# Refining a nanobody against a beetle odorant-binding protein

The target was general odorant-binding protein 19d-like from Staphylinoidea, possibly a single domain of it. The site was a mostly helical surface where hydrophobic side chains lay beside charged ones.

Target sequence: MHYFTFVYVLVIATLASVQAEDNKVSKEKLREAAMIIVNDCKEKEGASDEDIAALKEHKLPKSEKGLCMIQCLYNTIKIMKDGKFNKAGAIEVSSQALKGDEAKLTKMKEVMNECEKEIGETTGCQVAKLITECIAKHGKEFGITIPHMKSM

Starting nanobody (VHH): QVQLQESGGGLVQAGGSLRLSCAASGHISSIDIFGWFRQAPGKEREFVGAIIWEFGITSYADSVKDRFTISRDNAKNTVYLEMNNLKPEDTAVYYCAAREFGTGGLRRPDGYDYWGQGTQVTVSS

The predicted pose of the binder on its target:
């Protein structure tokens, strides 16, 4: 049973890309680092246990502080920068998540281009919701399903 | 069993820059996070920023975001705090701290197991 969110998968993919040149990093260390980052963003933004529970259920938090937690995560992995969508960073993270599948990677770059157009210069924590929803929406249109992480 | 030694503090004019170093020695293989804290006279120790050692991922207090940068040198087991555009309110003793794998958050002093002696930073107007 898979029980992680799209956001968590992106965090794991980013951590793996940071370590690709130097050494192989165990799944345990990647998981631990991802949890450190999530918990830090929870604390920084004042998100609740309910907001964390939403992520475990593959949902976005409904609260403003919960969305600010997601923005914090997206800033950390460079999908957002200065409160805005960062297309270059989103492509980099997607490249790590889809490595070895050039056809899906090409389609994901098209998704990121469409999302840049839709989101534009919108700023703030709400952008985290817009990014997540836009990628999910256009991913389906291009026949891309974001991989779920196996149970750890 | 882990020793931390800060260096690089001093007196600097407002708007200036300073780079602090934290050299780690001992059983550092058990450390997952290094943090920087500061303490002004009469105040509690305040979070400045932290780095997840293995990945180089950083997090900062809002008050220093975009002015301070934490980096690491794996070969020297050293963490740096580069401070730019310094303000008089940055005046404090700066401490390096380290956390073993386990529990505790990045931002609270009680989450850290080892501490350096501190280095004074004074920013004049």
């Amino acid at each position: 049973m898979h029980y992680f969110t799209f956001v968590y998968v992106l965090v794991i993919a980013t951590l793996a890309s940071v370590q690709a040149e130097d050494n192989k990093v165990s799944k345990e260390k990647l998981r631990e680092a991802a949890m450190i980052i999530v918990n830090d963003c929870k604390e920084k933004e004042g998100a609740s246990d309910e907001d964390i529970a939403a992520l475990k259920e593959h949902k976005l938090p409904k609260s403003e502080k919960g969305l600010c937690m997601i923005q914090c995560l997206y800033n950390t992995i460079k999908i957002m920068k200065d409160g805005k969508f960062n297309k270059a960073g989103a492509i980099e993270v997607s490249s790590q998540a889809l490595k070895g599948d050039e056809a899906k990677l090409t389609k994901m770059k098209e998704v990121m281009n469409e999302c840049e157009k839709e989101i534009g210069e919108t700023t703030g924590c709400q952008v985290a919701k817009l990014i997540t929803e836009c990628i999910a929406k256009h991913g389906k249109e291009f026949g891309i399903t974001i991989p779920h992480m196996k149970s750890m | 069993q882990v020793q931390l030694q800060e260096s690089g503090g001093g007196l600097v004019q407002a708007g200036g820059s300073l780079r602090l170093s934290c050299a780690a020695s001992g059983h550092i293989s058990s450390i997952d996070i290094f943090g920087w804290f500061r303490q002004a006279p009469g105040k509690e120790r305040e979070f400045v920023g932290a780095i997840i050692w293995e990945f180089g991922i950083t997090s900062y207090a809002d008050s220093v975001k975009d002015r301070f940068t934490i980096s690491r040198d794996n070969a020297k087991n050293t963490v740096y705090l580069e401070m730019n555009n310094l303000k008089p309110e940055d005046t404090a003793v700066y401490y390096c701290a380290a956390r073993e794998f386990g529990t505790g958050g990045l931002r609270r002093p009680d989450g850290y197991d080892y501490w350096g002696q501190g280095t004074q930073v004074t920013v004049s107007s």

All structures and binding outcomes here were predicted by computer, and none was measured in an assay. Numbering runs sequentially along each chain and follows no antibody scheme. Target residues are always labelled as such, and the rest belong to the nanobody.

In the starting model, Phe55 of CDR2 sat among target Leu15, Gln19, Val25, Leu30 and Ala33. Ile33, Ile52, Ile57 and Leu106 together covered target Ile36 and Ile37. Target Asp40 accepted a hydrogen bond from Ser59 and formed a salt bridge with Arg107.

1. The first candidate carried T103P and D113S in CDR3. The verdict was a predicted gain, and both were kept. Neither position held a steady target contact before or after, but Asp32 gained a salt bridge to target Lys29, and Phe101 settled against target Ala33 and Ile36. Proline restricts the backbone and may have favored a useful loop shape, though its effect could not be separated from the serine's.

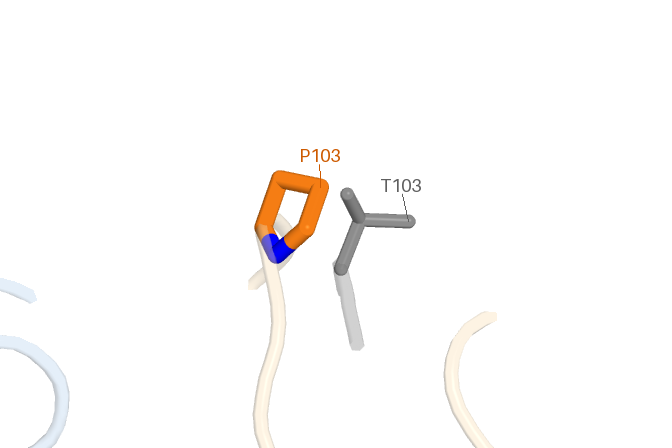
T103P, with the old side chain gray and the new one orange; target residues, blue in these close-ups, are too distant to appear here. These views use one predicted model apiece and draw its polar contacts as dashes; only those that persist from model to model count as bonds in the text.

2. The F34Y and L106M candidate was built from the best design so far. It was predicted to bind neither more strongly nor more weakly, and was not kept. Position 34 in CDR1 stayed off the target. In CDR3, methionine lay against target Ile36 and Asp40 as leucine had, a plausible match for a flexible hydrophobic side chain of similar size.

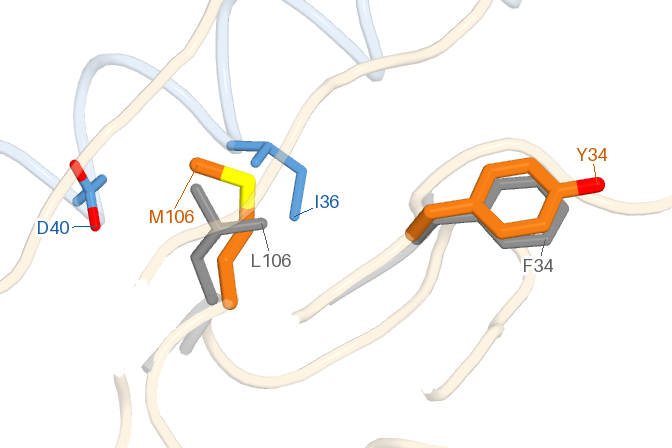
L106M and F34Y, with target Ile36 and Asp40.

3. R99G, G104K, L106Y and R108K, all in CDR3, were expected to weaken binding greatly and were dropped. Tyr106 kept leucine's contacts and added a hydrogen bond to target Asp40, while Lys108 grazed target Glu43 as arginine had. However, positions 99 and 104 lost their light contacts around target Ile36, and Ile33 came away from it too. Removing one glycine and adding another may have reshaped the loop.

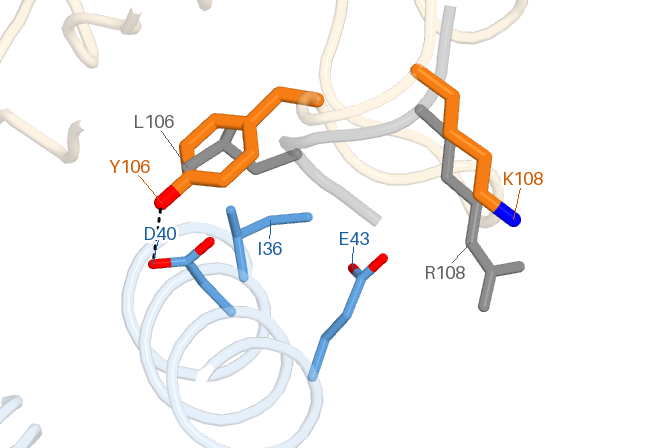
L106Y and R108K, with target Ile36, Asp40 and Glu43.

4. The predicted effect of I57M and R107Y on binding was strongly negative, so neither was kept. Met57 in CDR2 retained target Ile37 and also reached target Leu15 and Thr76. Tyr107 rested against target Glu43, but the salt bridge to target Asp40 was gone, as was the one between Asp32 and target Lys29. The lost charge pairs probably outweighed the extra packing.

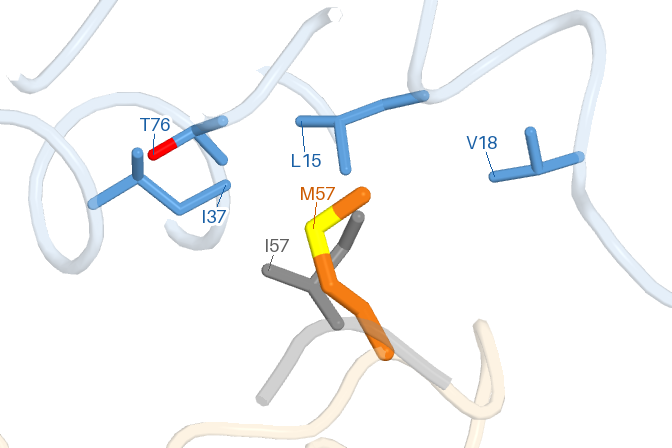
I57M, with target Leu15, Val18, Ile37 and Thr76.

5. G56V and L106F were assessed together. The verdict was a large predicted loss, and both were discarded. Position 56 in CDR2 had no lasting contact either way, and Phe106 met the same residues as leucine. Elsewhere, Phe101 left target Ala33 and Ile36, while Asp32 came near the like-charged target Glu32, to which the Gly102 backbone gained a hydrogen bond. Either bulkier residue could have displaced the loops.

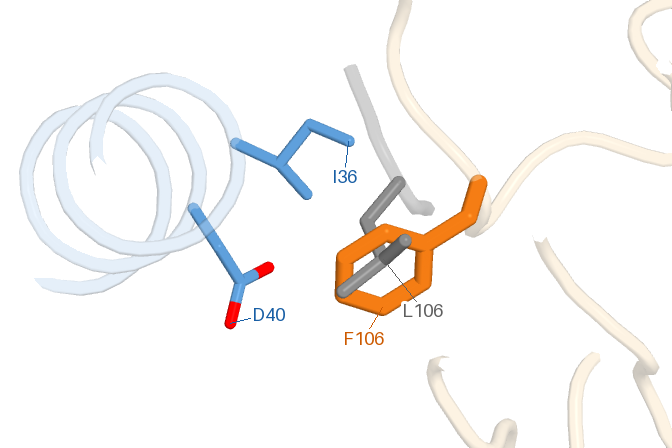
L106F, with target Ile36 and Asp40.

6. A candidate with I33F, I57L, F101L and G105S was made from the best design so far. It was modelled as the weaker binder and set aside. Phe33 in CDR1 still met target Ile36, and Ser105 in CDR3 turned a glancing contact with target Glu43 into a hydrogen bond. But Leu57 only skimmed target Ile37, and Leu101 lost target Ala33, suggesting that poorer hydrophobic fit was the cost.

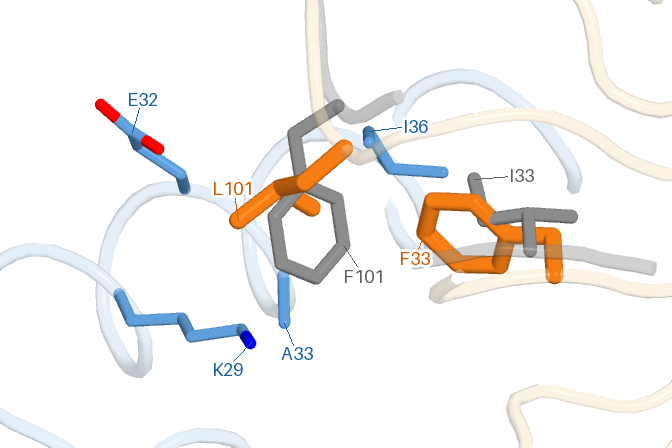
F101L and I33F, with target Lys29, Glu32, Ala33 and Ile36.

7. I33Y, E54S, F101M and G102D were expected to weaken binding and were not carried forward. Tyr33 kept target Ile36, but Ser54 lost the backbone hydrogen bond to target Gln19 and most of its contact with target Val25. Phe101 had lain across target Lys29, Glu32, Ala33 and Ile36, whereas methionine only brushed target Lys29 and Glu32. Position 102 remained marginal. A flat ring may cover this helix face better than a flexible chain.

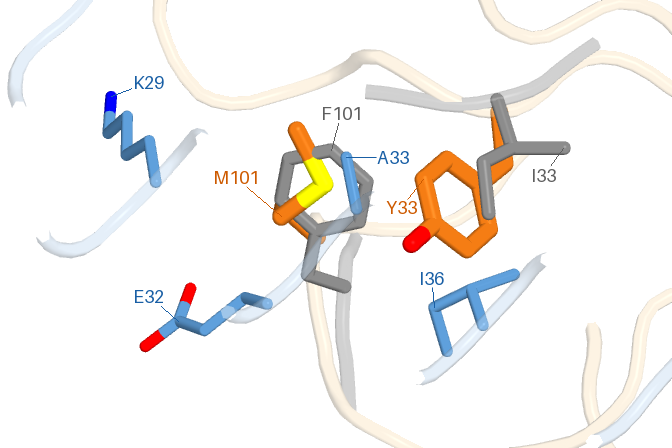
F101M and I33Y, with target Lys29, Glu32, Ala33 and Ile36.

8. The computed effect of F55T and S59N in CDR2 was strongly negative, and the pair was dropped. The nanobody could not be placed reliably on the target, so no new contacts could be read. Threonine was probably too small for the hydrophobic patch under Phe55, although disturbing the hydrogen bond from Ser59 to target Asp40 may also have mattered.

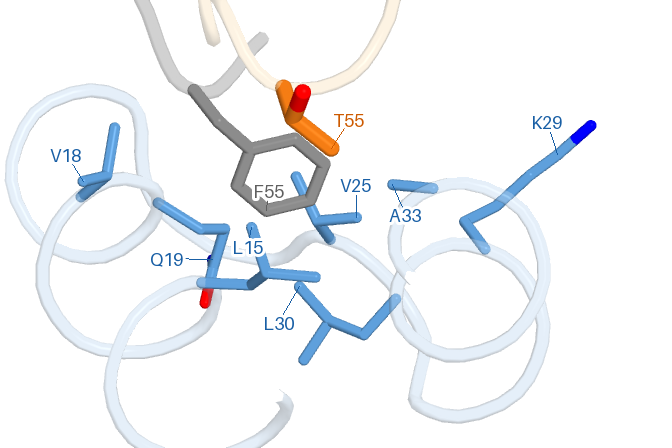
F55T, with target Leu15, Val18, Gln19, Val25, Lys29, Leu30 and Ala33.

9. Next came I57H and R107E. The verdict was a predicted loss, and neither was kept. His57 stayed on target Ile37 and added hydrogen bonds to target Asp40 and Thr76. Glu107 gave up the salt bridge to target Asp40 and put a negative charge near target Glu43, while Ile33 slipped off target Ile36. Reversing a charge beside this acidic stretch was the likelier problem.

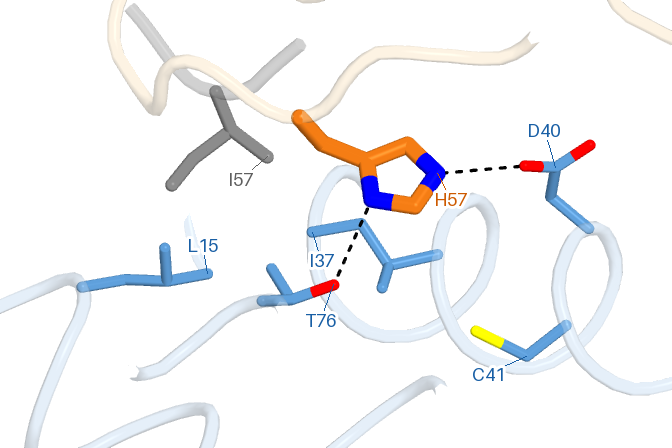
I57H, with target Leu15, Ile37, Asp40, Cys41 and Thr76.

10. The I31V and E100R candidate was built from the best design so far. Its predicted binding was about the same, so it was not adopted. Neither position 31 in CDR1 nor position 100 in CDR3 engaged the target before or after. Ile33 lost target Ile36 and Ile52 lost target Ile37, with no evident penalty.

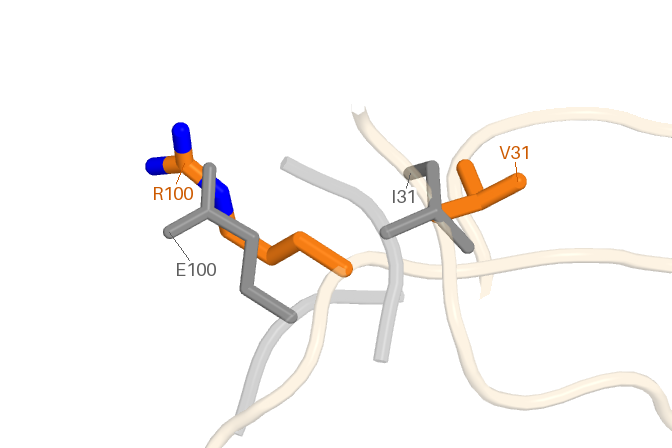
I31V and E100R, with no target residue near enough to be drawn.

11. F55Q and F101L were expected to weaken binding and were discarded. Gln55 touched target Leu15 and Val18 but no longer reached target Gln19, Val25, Leu30 or Ala33. Leu101 this time kept all of phenylalanine's partners. That pointed toward position 55, where a polar amide would poorly replace a ring among hydrophobic neighbors, though neither replacement was tested alone.

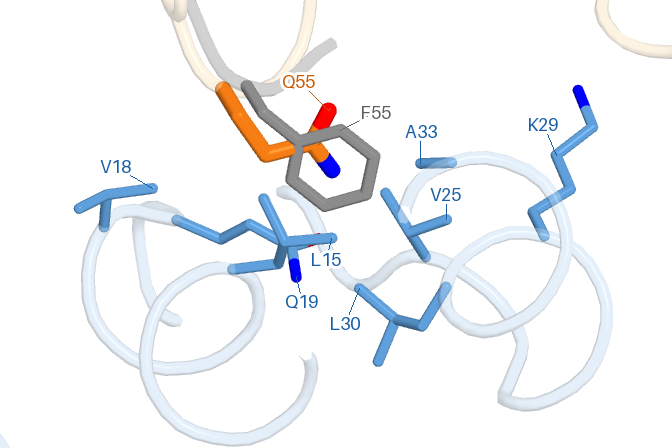
F55Q, with target Leu15, Val18, Gln19, Val25, Lys29, Leu30 and Ala33.

12. The effect of I52W and R107Y on predicted binding was strongly negative, and both were dropped. The modelled complex was too uncertain to assign contacts. Tryptophan may have been too large for the place Ile52 occupied against target Ile37, and tyrosine, as in candidate 4, could offer target Asp40 no positive charge.

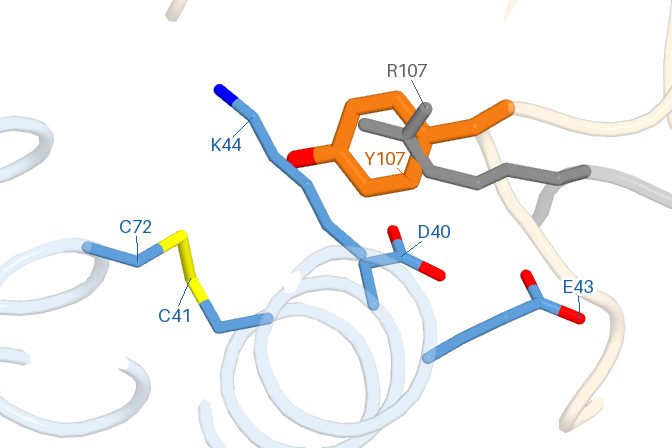
R107Y, with target Asp40, Cys41, Glu43, Lys44 and Cys72.

13. F34Y in CDR1 was assessed with G111L in CDR3. The verdict was a predicted gain, making this the best design so far. Neither position contacted the target steadily, before or after. Yet the backbones of Gly105 and Leu106 gained hydrogen bonds to target Glu43 and Asp40, respectively, and Arg107 now also packed against target Asp40. F34Y had brought no gain in candidate 2, so Leu111 may have helped seat CDR3, alone or with Tyr34.

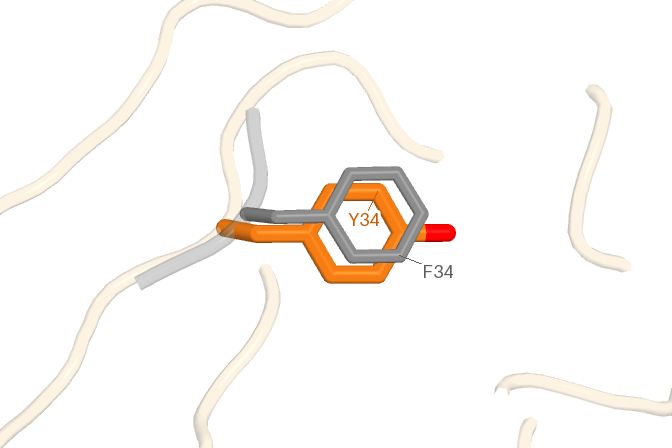
F34Y, with no target residue near enough to be drawn.

14. The I33L and R108A candidate was built from that new design. It was predicted to be the weaker binder and was not kept. Leu33 still met target Ile36, while Ala108 lost arginine's faint contact with target Glu43. The newly gained backbone hydrogen bonds disappeared, as did a contact between Ile57 and target Leu15. Arg108 may have helped hold CDR3 near the acidic surface, but a shift caused by Leu33 was also possible.

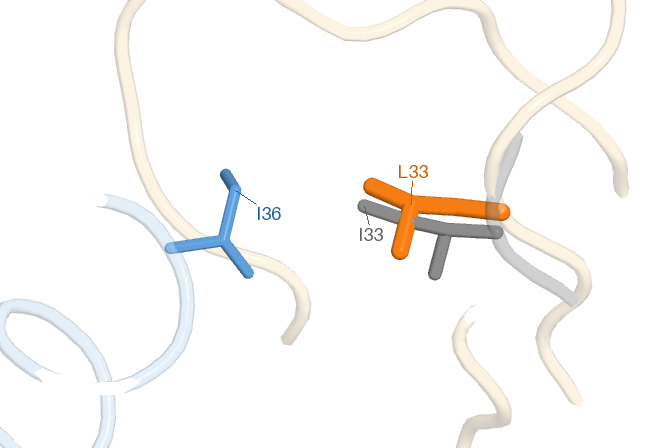
I33L, with target Ile36.

15. D32W and F55I were expected to weaken binding greatly and were dropped. In CDR1, Asp32 had by now only a slight contact with target Lys29, and tryptophan packed against both that residue and target Ala33. Arg108 also gained a salt bridge to target Glu43. However, Ile55 retained only target Leu15, Glu54 lost target Val25, Phe101 lost target Ala33, and Leu106 lost its backbone hydrogen bond. Hydrophobicity alone seemed insufficient at position 55 without the ring's reach.

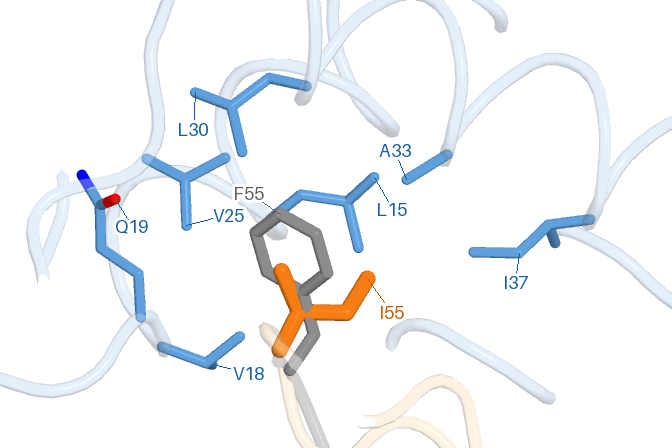
F55I, with target Leu15, Val18, Gln19, Val25, Leu30, Ala33 and Ile37.

16. The predicted effect of I28T, I52L, E100R and L106M on binding was positive, and all were kept. Positions 28 in CDR1 and 100 in CDR3 stayed off the target. Leu52 held target Ile37 but lost target Ile36, Met106 preserved leucine's packing and backbone hydrogen bond, and Ile57 lost target Leu15. These contacts did not explain the gain, and E100R and L106M had each appeared earlier in a neutral candidate.

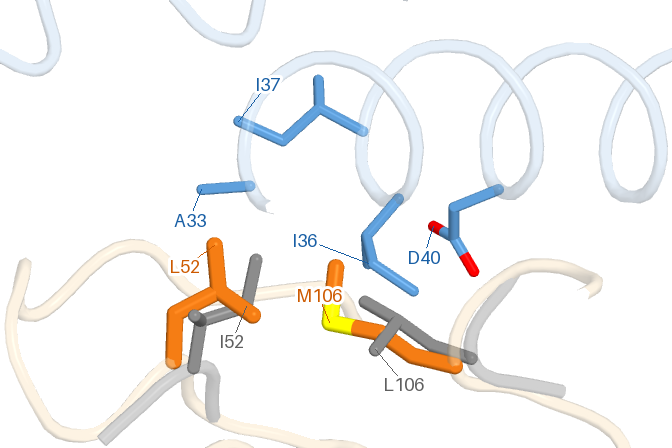
L106M and I52L, with target Ala33, Ile36, Ile37 and Asp40.

Candidate 16 was the best overall, with a confidently modelled interface and far better predicted binding than the start. It carried I28T, F34Y, I52L, E100R, T103P, L106M, G111L and D113S.

Final sequence: QVQLQESGGGLVQAGGSLRLSCAASGHTSSIDIYGWFRQAPGKEREFVGAILWEFGITSYADSVKDRFTISRDNAKNTVYLEMNNLKPEDTAVYYCAARRFGPGGMRRPDLYSYWGQGTQVTVSS

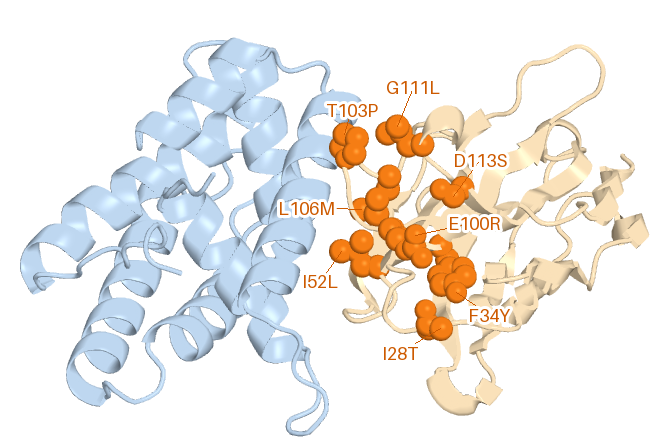
The whole final complex, with the target pale blue, the nanobody pale orange and side chains that differ from the start as orange spheres.

Against this target, the predictions favored phenylalanine at position 55, on the patch around target Leu15, Val25 and Leu30, and at position 101, along the helix from target Lys29 to Ile36. Over target Ile36 and Ile37 they favored medium-sized nonpolar side chains: isoleucine at 33 and 57, leucine or isoleucine at 52, and methionine or leucine at 106. Target Asp40 was the polar anchor, held by Ser59, the backbone of residue 106 and a positively charged Arg107. At the edges of the final interface, Asp32 and framework Asp62 paired with target Lys29 and Lys44, respectively.

The predictions disfavored candidates that removed either phenylalanine, took the positive charge from 107, or put aromatic rings at 33, 52 or 106. Those replacements always came with others, so their individual costs remain inferences. Extra side-chain hydrogen bonds did not rescue candidates that lost packing or salt bridges. Every predicted gain preserved the chemistry of the main contacts and included replacements at loop positions off the target, which makes such positions worth exploring.